Reading substitutions in a nanobody designed against a Bacillus DUF5659 protein

The target is a DUF5659 domain-containing protein from Bacillus, or possibly one domain of it: MNKKNDWFVKKQEKFFFCYSEKIASFLIEEKGLSFITEAFSLHGHKFVLFETSEQLDKALKEYQQMKN

The starting binder is a nanobody of 126 residues: DVQLVESGGGLVQAGGSLRVSCAASGRTSSIATMGWFRQAPGKEREFVAAINGIEGITYYADSVKGRFTISRDSAKNTVYLQMNSLKPEDTAVYYCAASGDLTLNRRYFGLLVDYWGQGTQVTVSS

Here is the predicted structure of the unmutated complex.
Amino acid sequence: MNKKNDWFVKKQEKFFFCYSEKIASFLIEEKGLSFITEAFSLHGHKFVLFETSEQLDKALKEYQQMKN
Amino acid sequence: DVQLVESGGGLVQAGGSLRVSCAASGRTSSIATMGWFRQAPGKEREFVAAINGIEGITYYADSVKGRFTISRDSAKNTVYLQMNSLKPEDTAVYYCAASGDLTLNRRYFGLLVDYWGQGTQVTVSS
Repeated sequence: MNKKNDWFVKKQEKFFFCYSEKIASFLIEEKGLSFITEAFSLHGHKFVLFETSEQLDKALKEYQQMKN
Repeated sequence: DVQLVESGGGLVQAGGSLRVSCAASGRTSSIATMGWFRQAPGKEREFVAAINGIEGITYYADSVKGRFTISRDSAKNTVYLQMNSLKPEDTAVYYCAASGDLTLNRRYFGLLVDYWGQGTQVTVSS
């Protein structure tokens, strides 16, 4: 039983752990989304934490379309 | 920049097992997450499994949980999908996918894929 992995999967469905400064800046500065916190993972990776939402879905779709 | 090459597809009887592989080459240091999607005839491409660079955390579609296992050989930049207890509905072209973004979760992974492989056919006969 992989309880630790199951917990992370459930959290990733409700929360978006954004490790990309470029994506986080776009979401906050261009799209005006609120974030929950900024933190470091246990392995030292900085992330910005967002709650998943229809607004986040739309913003990330726009980001991907602009990526190229 | 990055090339993904799948292998290991084939024909297998229902209840059987098969392992597919995806080797990444080129600028592989830009890859943080790798995974698998599949597309059956007449259907849209759907998420199967992914593994990220944070402690090898794995994600699975509900339809494959408990039957499929994704793993990574970091020394070779290769991911594997071990498919057990195969069903005819698992028949599809399996595509390797990669993203340079550690921010992926299964809700958004397909949206943020940077590189796709050409696919490998898996056919499960009854």

The site spans target strand residues F15 to C18, the loop residues Y19 and S20, and nearby helices bearing I23, L60 and Q64. All structures and binding effects here are computed rather than measured, and may be mistaken. Numbering runs sequentially along each chain and follows no antibody scheme. Each step alters the template, meaning the best design so far.

We begin with L102I in the binder's CDR3 loop. The starting design cannot be placed reliably on the target, so L102 has no known partner. Is L102I predicted to weaken binding?

Result: No, predicted binding is about the same, and the template stays. Swapping leucine for its isomer leaves the placement just as uncertain.

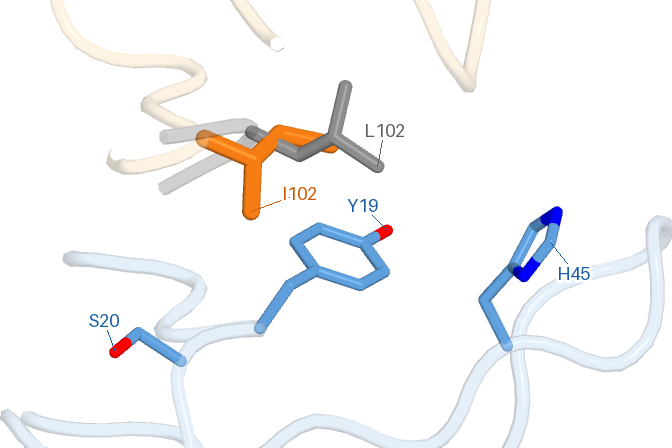
L102I is shown near target Y19, S20 and H45, with the old side chain gray, the new one orange and target residues blue. The close-ups each come from a single predicted structure, whose polar contacts are dashed; the discussion ignores those that don't recur across predictions.

Y59F/Y108I removes a hydroxyl in CDR2 and an aromatic ring in CDR3, both from tyrosines with no established contacts. Would this variant be expected to lose grip?

Result: Yes, its predicted grip loosens, and the pair is dropped. With neither design settled on the target, contacts cannot explain the loss or assign it to one substitution.

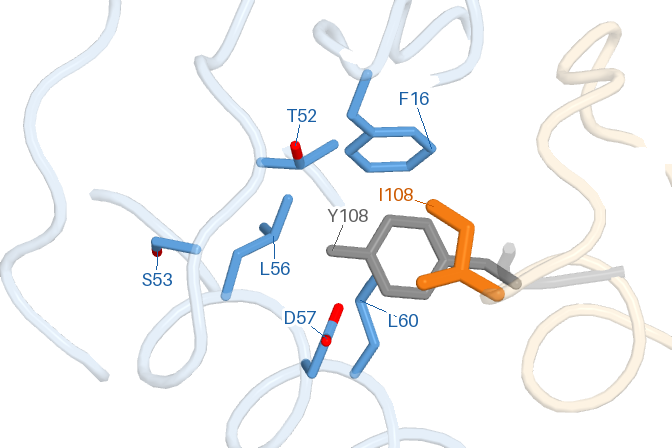
Y108I is shown with target F16, T52, S53, L56, D57 and L60.

D101E lengthens an acidic CDR3 side chain, also without a known partner, by one carbon. What is your verdict on predicted binding: tighter, looser or the same?

Result: Tighter, and D101E enters the template. The binder now takes a definite position, with E101 resting against target I23. The extra carbon probably helps it reach this nonpolar surface while keeping its charge.

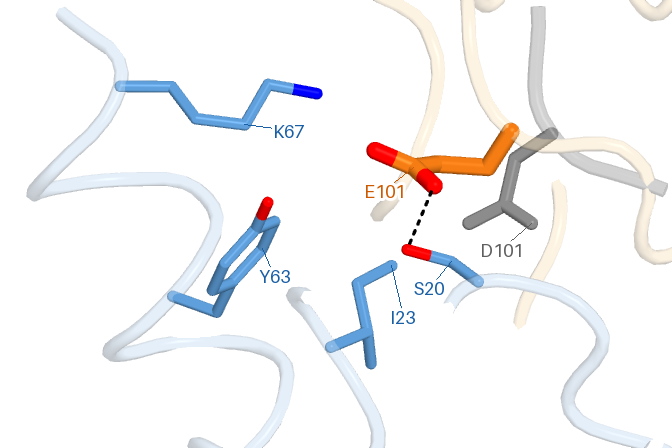
D101E is shown with target S20, I23, Y63 and K67.

L102A/T103F shrinks one CDR3 residue and enlarges the next. In the template, L102 lies against target Y19 and T103 against target F16. Is the pair predicted to weaken binding?

Result: No, predicted binding strengthens, and both are kept. The backbone of A102 hydrogen-bonds to the backbone at target Y19 and S20, while F103 meets target F16. Binder E55 moves from target H43 to Y19, and E101 gains contact with target S20. Alanine may let the backbones approach while phenylalanine offers a ring to a ring, but their contributions cannot be separated.

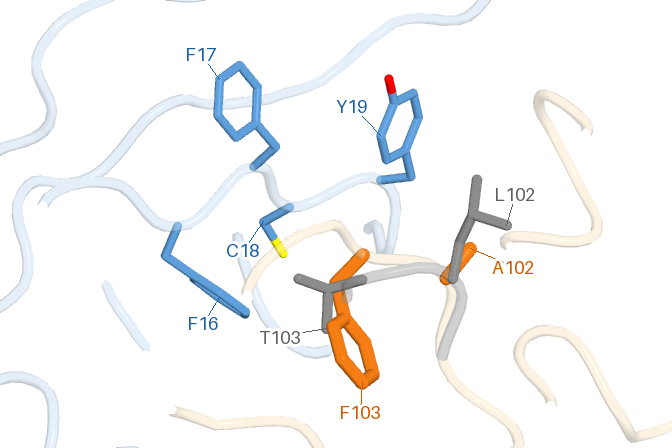
L102A/T103F is shown with target F16, F17, C18 and Y19.

R106S replaces a CDR3 arginine that forms a salt bridge with target E13. Would the variant be expected to lose grip?

Result: No, its predicted grip tightens, and R106S joins the template. S106 hydrogen-bonds to target Q12 through both backbone and side chain. An exposed salt bridge on a flexible side chain is often worth little, and serine may let the loop sit closer.

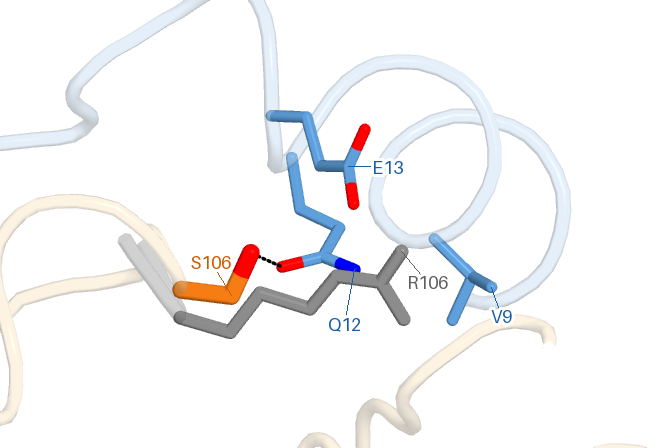
R106S is shown with target V9, Q12 and E13.

F103Y/L104N makes two CDR3 residues more polar. F103 touches target F16, while L104 touches target F8 and F17 and pairs its backbone with that of F17. Is predicted binding tighter, looser or the same?

Result: Much looser, so the template stands. Y103 still meets target F16 and N104 keeps its hold on F17, but contact with F8 is gone. Binder I54, E55 and A102 also lose contacts with target Y19, though E55 gains a hydrogen bond to target H45. Polar groups probably suit this aromatic patch poorly, but either substitution could be responsible.

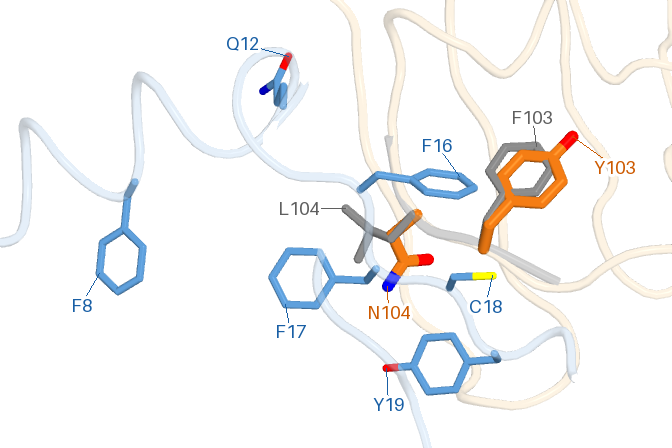
F103Y/L104N is shown with target F8, Q12, F16, F17, C18 and Y19.

D114I changes a CDR3 aspartate that hydrogen-bonds to target Q64 and forms a salt bridge with target K67. Is it predicted to make a weaker binder?

Result: Yes, weaker in the prediction, and it is set aside. I114 only grazes target Q64, and a new hydrogen bond from binder E55 to target H45 does not make up the loss. This polar stretch of helix seems to favor a partner that can accept hydrogen bonds and balance the lysine's charge.

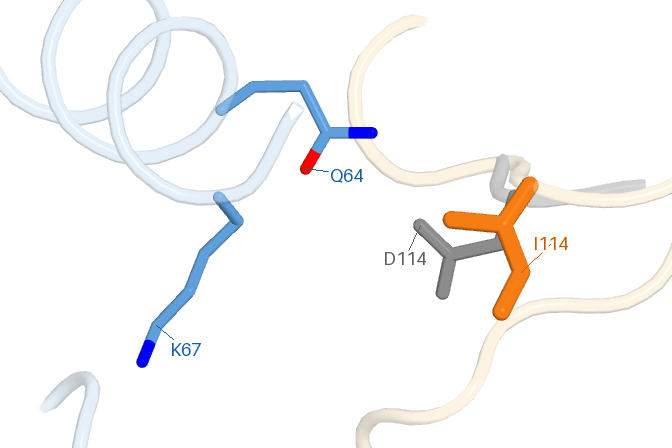
D114I is shown with target Q64 and K67.

E101R/N105D reverses one CDR3 charge and adds another. E101 lies against target S20, I23 and Y63, hydrogen-bonds to S20 and Y63, and forms a salt bridge with K67. N105 touches target F15 and F16 and hydrogen-bonds to the target backbone at Q12 and F15. Would the variant be expected to lose grip?

Result: Yes, its predicted grip loosens sharply, and neither substitution is kept. The binder no longer has a reliable position. Arginine would face the like charge of target K67, and aspartate cannot donate hydrogen bonds as asparagine does, so either could do the damage.

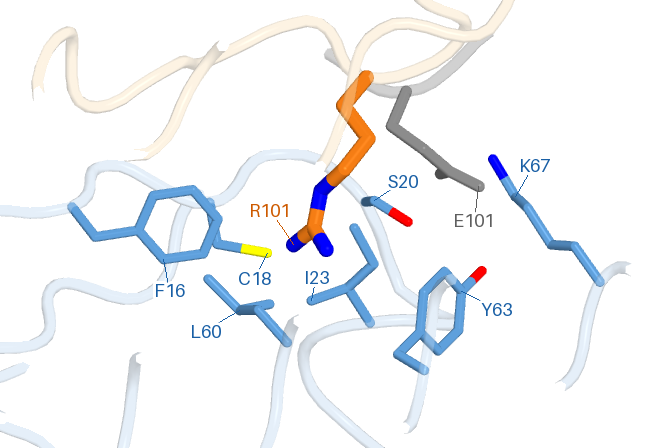
E101R is laid onto the template's pose, with target F16, C18, S20, I23, L60, Y63 and K67.

V113Y enlarges a CDR3 residue whose backbone hydrogen-bonds to target Q64. What is your verdict on predicted binding: tighter, looser or the same?

Result: Much looser, and V113 stays. The variant cannot be docked with confidence. The contacts do not explain this, since tyrosine has the same backbone, but its bulk may disturb the shape of the loop.

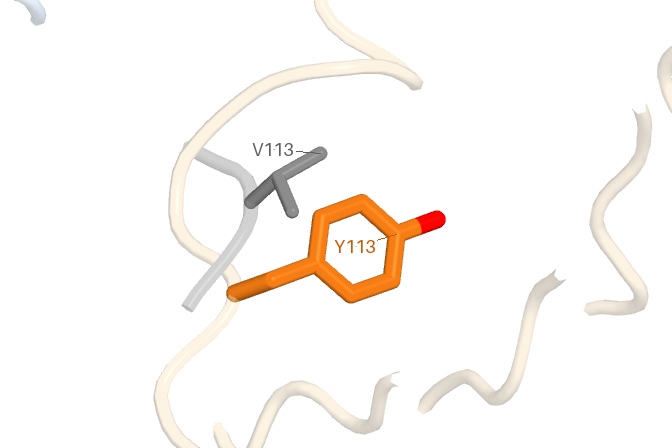
V113Y is shown with no target residue near enough to be drawn.

F103V/L112F removes one CDR3 ring and adds another. F103 rests on target F16, and L112 touches target F16 and I23. Is the pair predicted to weaken binding?

Result: Yes, predicted binding is far weaker, and the pair is discarded. V103 hardly reaches target F16, while F112 leaves F16 and lies against target I23, L60, Y63 and Q64. The binder shifts, bringing its L111 to target Q64 but parting its E101 from target S20 and its Y59 from target Q12. Lost cover over F16 and crowding at position 112 are both plausible causes.

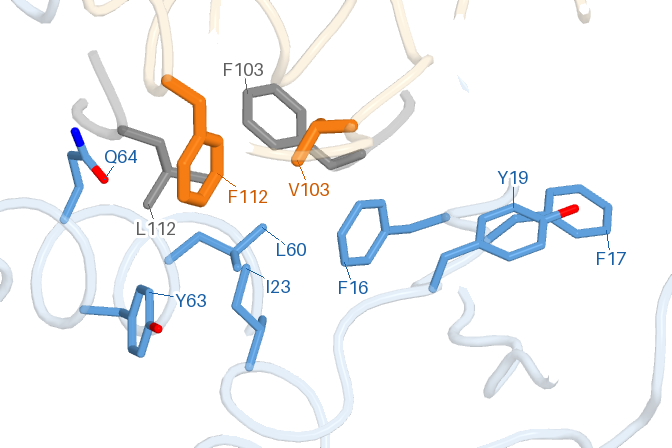
F103V/L112F is shown with target F16, F17, Y19, I23, L60, Y63 and Q64.

Y108R replaces a CDR3 tyrosine that nestles among target F16, T52, L56, D57 and L60, hydrogen-bonding to D57 and the backbone of S53. Would the variant be expected to lose grip?

Result: Yes, its predicted grip loosens greatly, so Y108 remains. R108 forms a salt bridge with target D57 and still touches F16, T52 and L60, but loses L56 and S53. Meanwhile, binder R107 loses its own salt bridge to D57, so one charge pair merely replaces another. This largely nonpolar pocket probably prefers a flat ring with a polar tip.

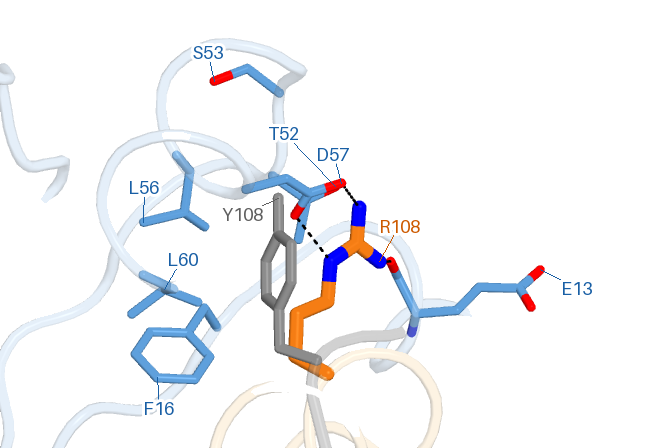
Y108R is shown with target E13, F16, T52, S53, L56, D57 and L60.

N52G/F103L trims a CDR2 asparagine that only brushes target Y19, along with the CDR3 phenylalanine lying on target F16. Is predicted binding tighter, looser or the same?

Result: Much looser, and the template is unchanged. No dependable placement remains. Glycine may make CDR2 too flexible, or leucine may cover target F16 less well, and this step cannot tell the two apart.

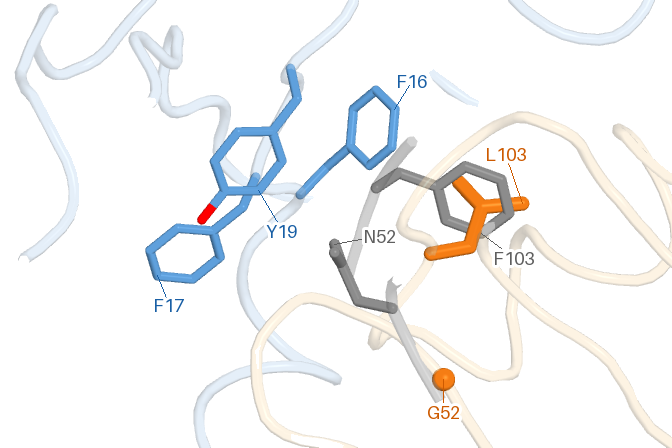
N52G/F103L is shown with target F16, F17 and Y19.

N52L puts a nonpolar side chain of similar size at the same CDR2 position, where asparagine makes glancing contact with target Y19. Is it predicted to make a weaker binder?

Result: No, a stronger one in the prediction, and N52L is carried forward. L52 settles against target Y19, and binder E55 trades its hydrogen bond to Y19 for one to target H45. Leucine probably suits the face of the ring better than a polar amide does.

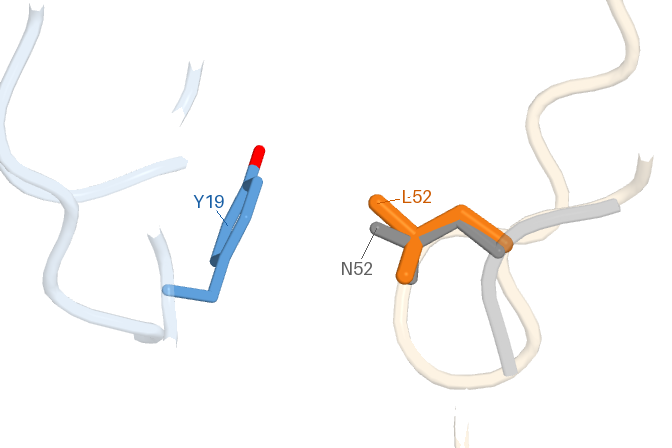
N52L is shown with target Y19.

N105Q adds one carbon to the CDR3 asparagine that touches target F15 and F16 and hydrogen-bonds to the target backbone at Q12 and F15. Would the variant be expected to lose grip?

Result: Yes, its predicted grip loosens, and N105 stays. Q105 keeps the bond to target F15 and the contact with F16, but loses Q12. Binder R107 loses target T52 and D57, and Y108 loses its hydrogen bond to D57. The longer side chain seems to nudge the neighboring loop out of place.

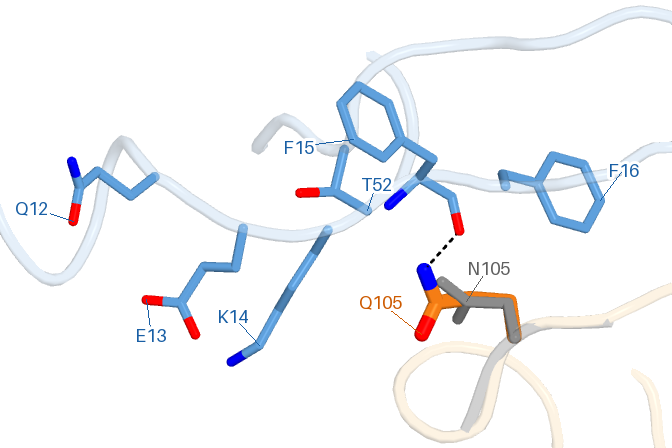
N105Q is shown with target Q12, E13, K14, F15, F16 and T52.

N105R gives that same asparagine, which bridges the target backbone at Q12 and F15, a long, positively charged replacement. What is your verdict on predicted binding: tighter, looser or the same?

Result: Much looser, so N105 stays again. R105 bonds to the backbone of target Q12 and lies along Q12, E13 and F16, but loses F15. Binder Y60, L104 and S106 all lose contacts with target Q12, though L104 gains target Y19. Both longer residues keep only part of the bridge, suggesting that asparagine's short reach is what fits.

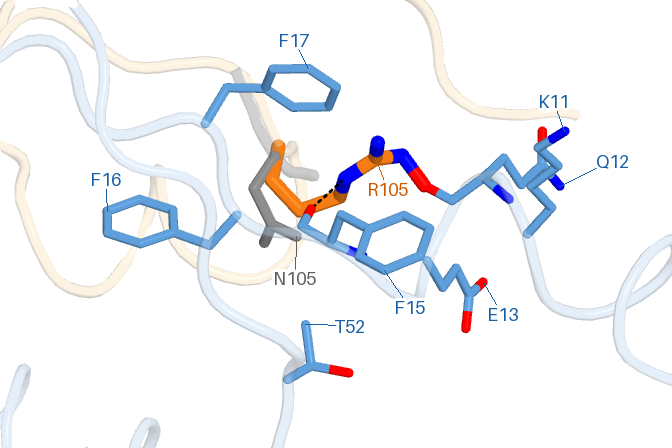
N105R is shown with target K11, Q12, E13, F15, F16, F17 and T52.

L104V/R107G shrinks two CDR3 residues. L104 touches target Q12 and F17 and pairs with the F17 backbone, while R107 touches target T52 and forms a salt bridge with target D57. Is the pair predicted to weaken binding?

Result: No, predicted binding strengthens, and both enter the template. V104 keeps both kinds of contact with target F17, while G107 has no lasting partner. Binder E55 gains contact with target H43, and S106 loses its backbone bond to target Q12. The contacts do not readily explain the gain. Valine favors strand geometry and glycine can ease a turn, so either may help the loop.

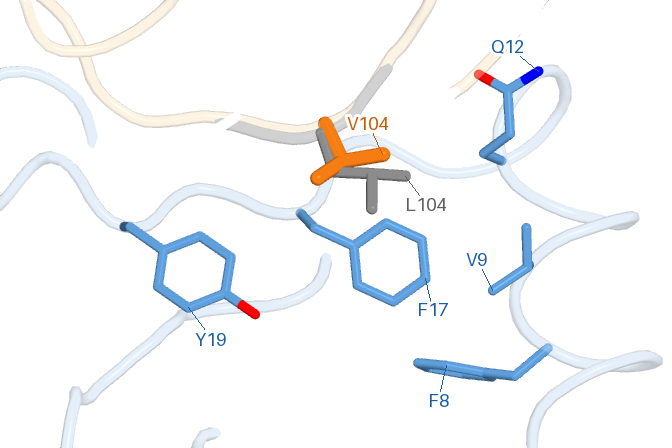
L104V is shown with target F8, V9, Q12, F17 and Y19.

T58S removes a methyl group from a CDR2 threonine that has no persistent contact with the target. Would the variant be expected to lose grip?

Result: No, its predicted grip stays about the same, and the template keeps T58. Serine also stays clear of the target, which probably explains the indifference.

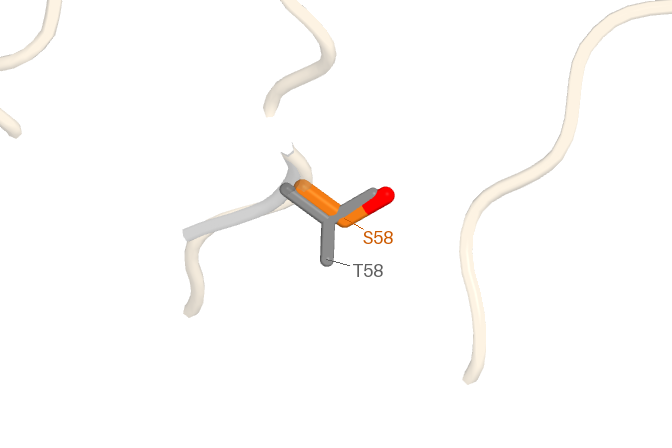
T58S is shown with no target residue near enough to be drawn.

The best design carries N52L/D101E/L102A/T103F/L104V/R106S/R107G. It has a confidently modelled interface and is predicted to bind far better than the starting nanobody.

Its sequence is: DVQLVESGGGLVQAGGSLRVSCAASGRTSSIATMGWFRQAPGKEREFVAAILGIEGITYYADSVKGRFTISRDSAKNTVYLQMNSLKPEDTAVYYCAASGEAFVNSGYFGLLVDYWGQGTQVTVSS

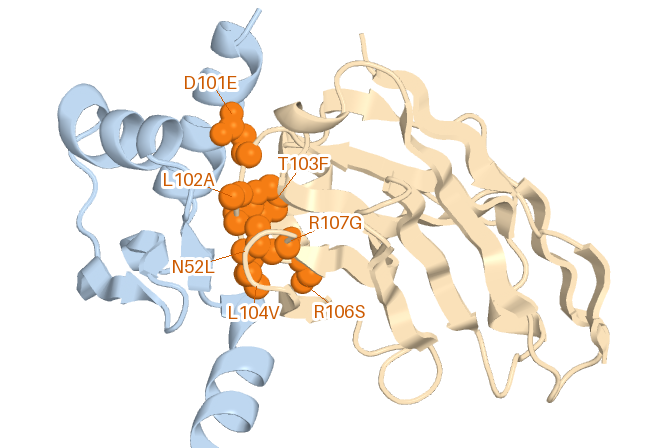
The final complex shows the target in pale blue, the binder in pale orange, and side chains that differ from the start as orange spheres.

For this target, the predictions favor a CDR3 that pairs its backbone with target F17, Y19 and S20. That stretch of the binder does best with a small A102, an aromatic F103 and a nonpolar V104, although these were only tested in pairs. Beside it, a short amide at binder position 105 reaches the target backbone at Q12 and F15. Binder Y108 fills the pocket between target F16, L56 and L60, with L111 and L112 covering nearby nonpolar surface. Acidic binder residues E101 and D114 meet target K67 and its polar neighbors. In CDR2, nonpolar L52 and I54 lie against target Y19, while E55 hydrogen-bonds to target S41, H43 and H45.

The predictions argue against longer side chains at binder position 105, arginine at 108, tyrosine at 113 and a nonpolar replacement for the acid at 114. Less certainly, because the evidence comes from paired substitutions, they discourage a positive charge at 101, a polar residue at 104, extra bulk at 112 and replacing F103. Salt bridges from binder positions 106 and 107 appear dispensable, and the modelled interface does better with small residues there.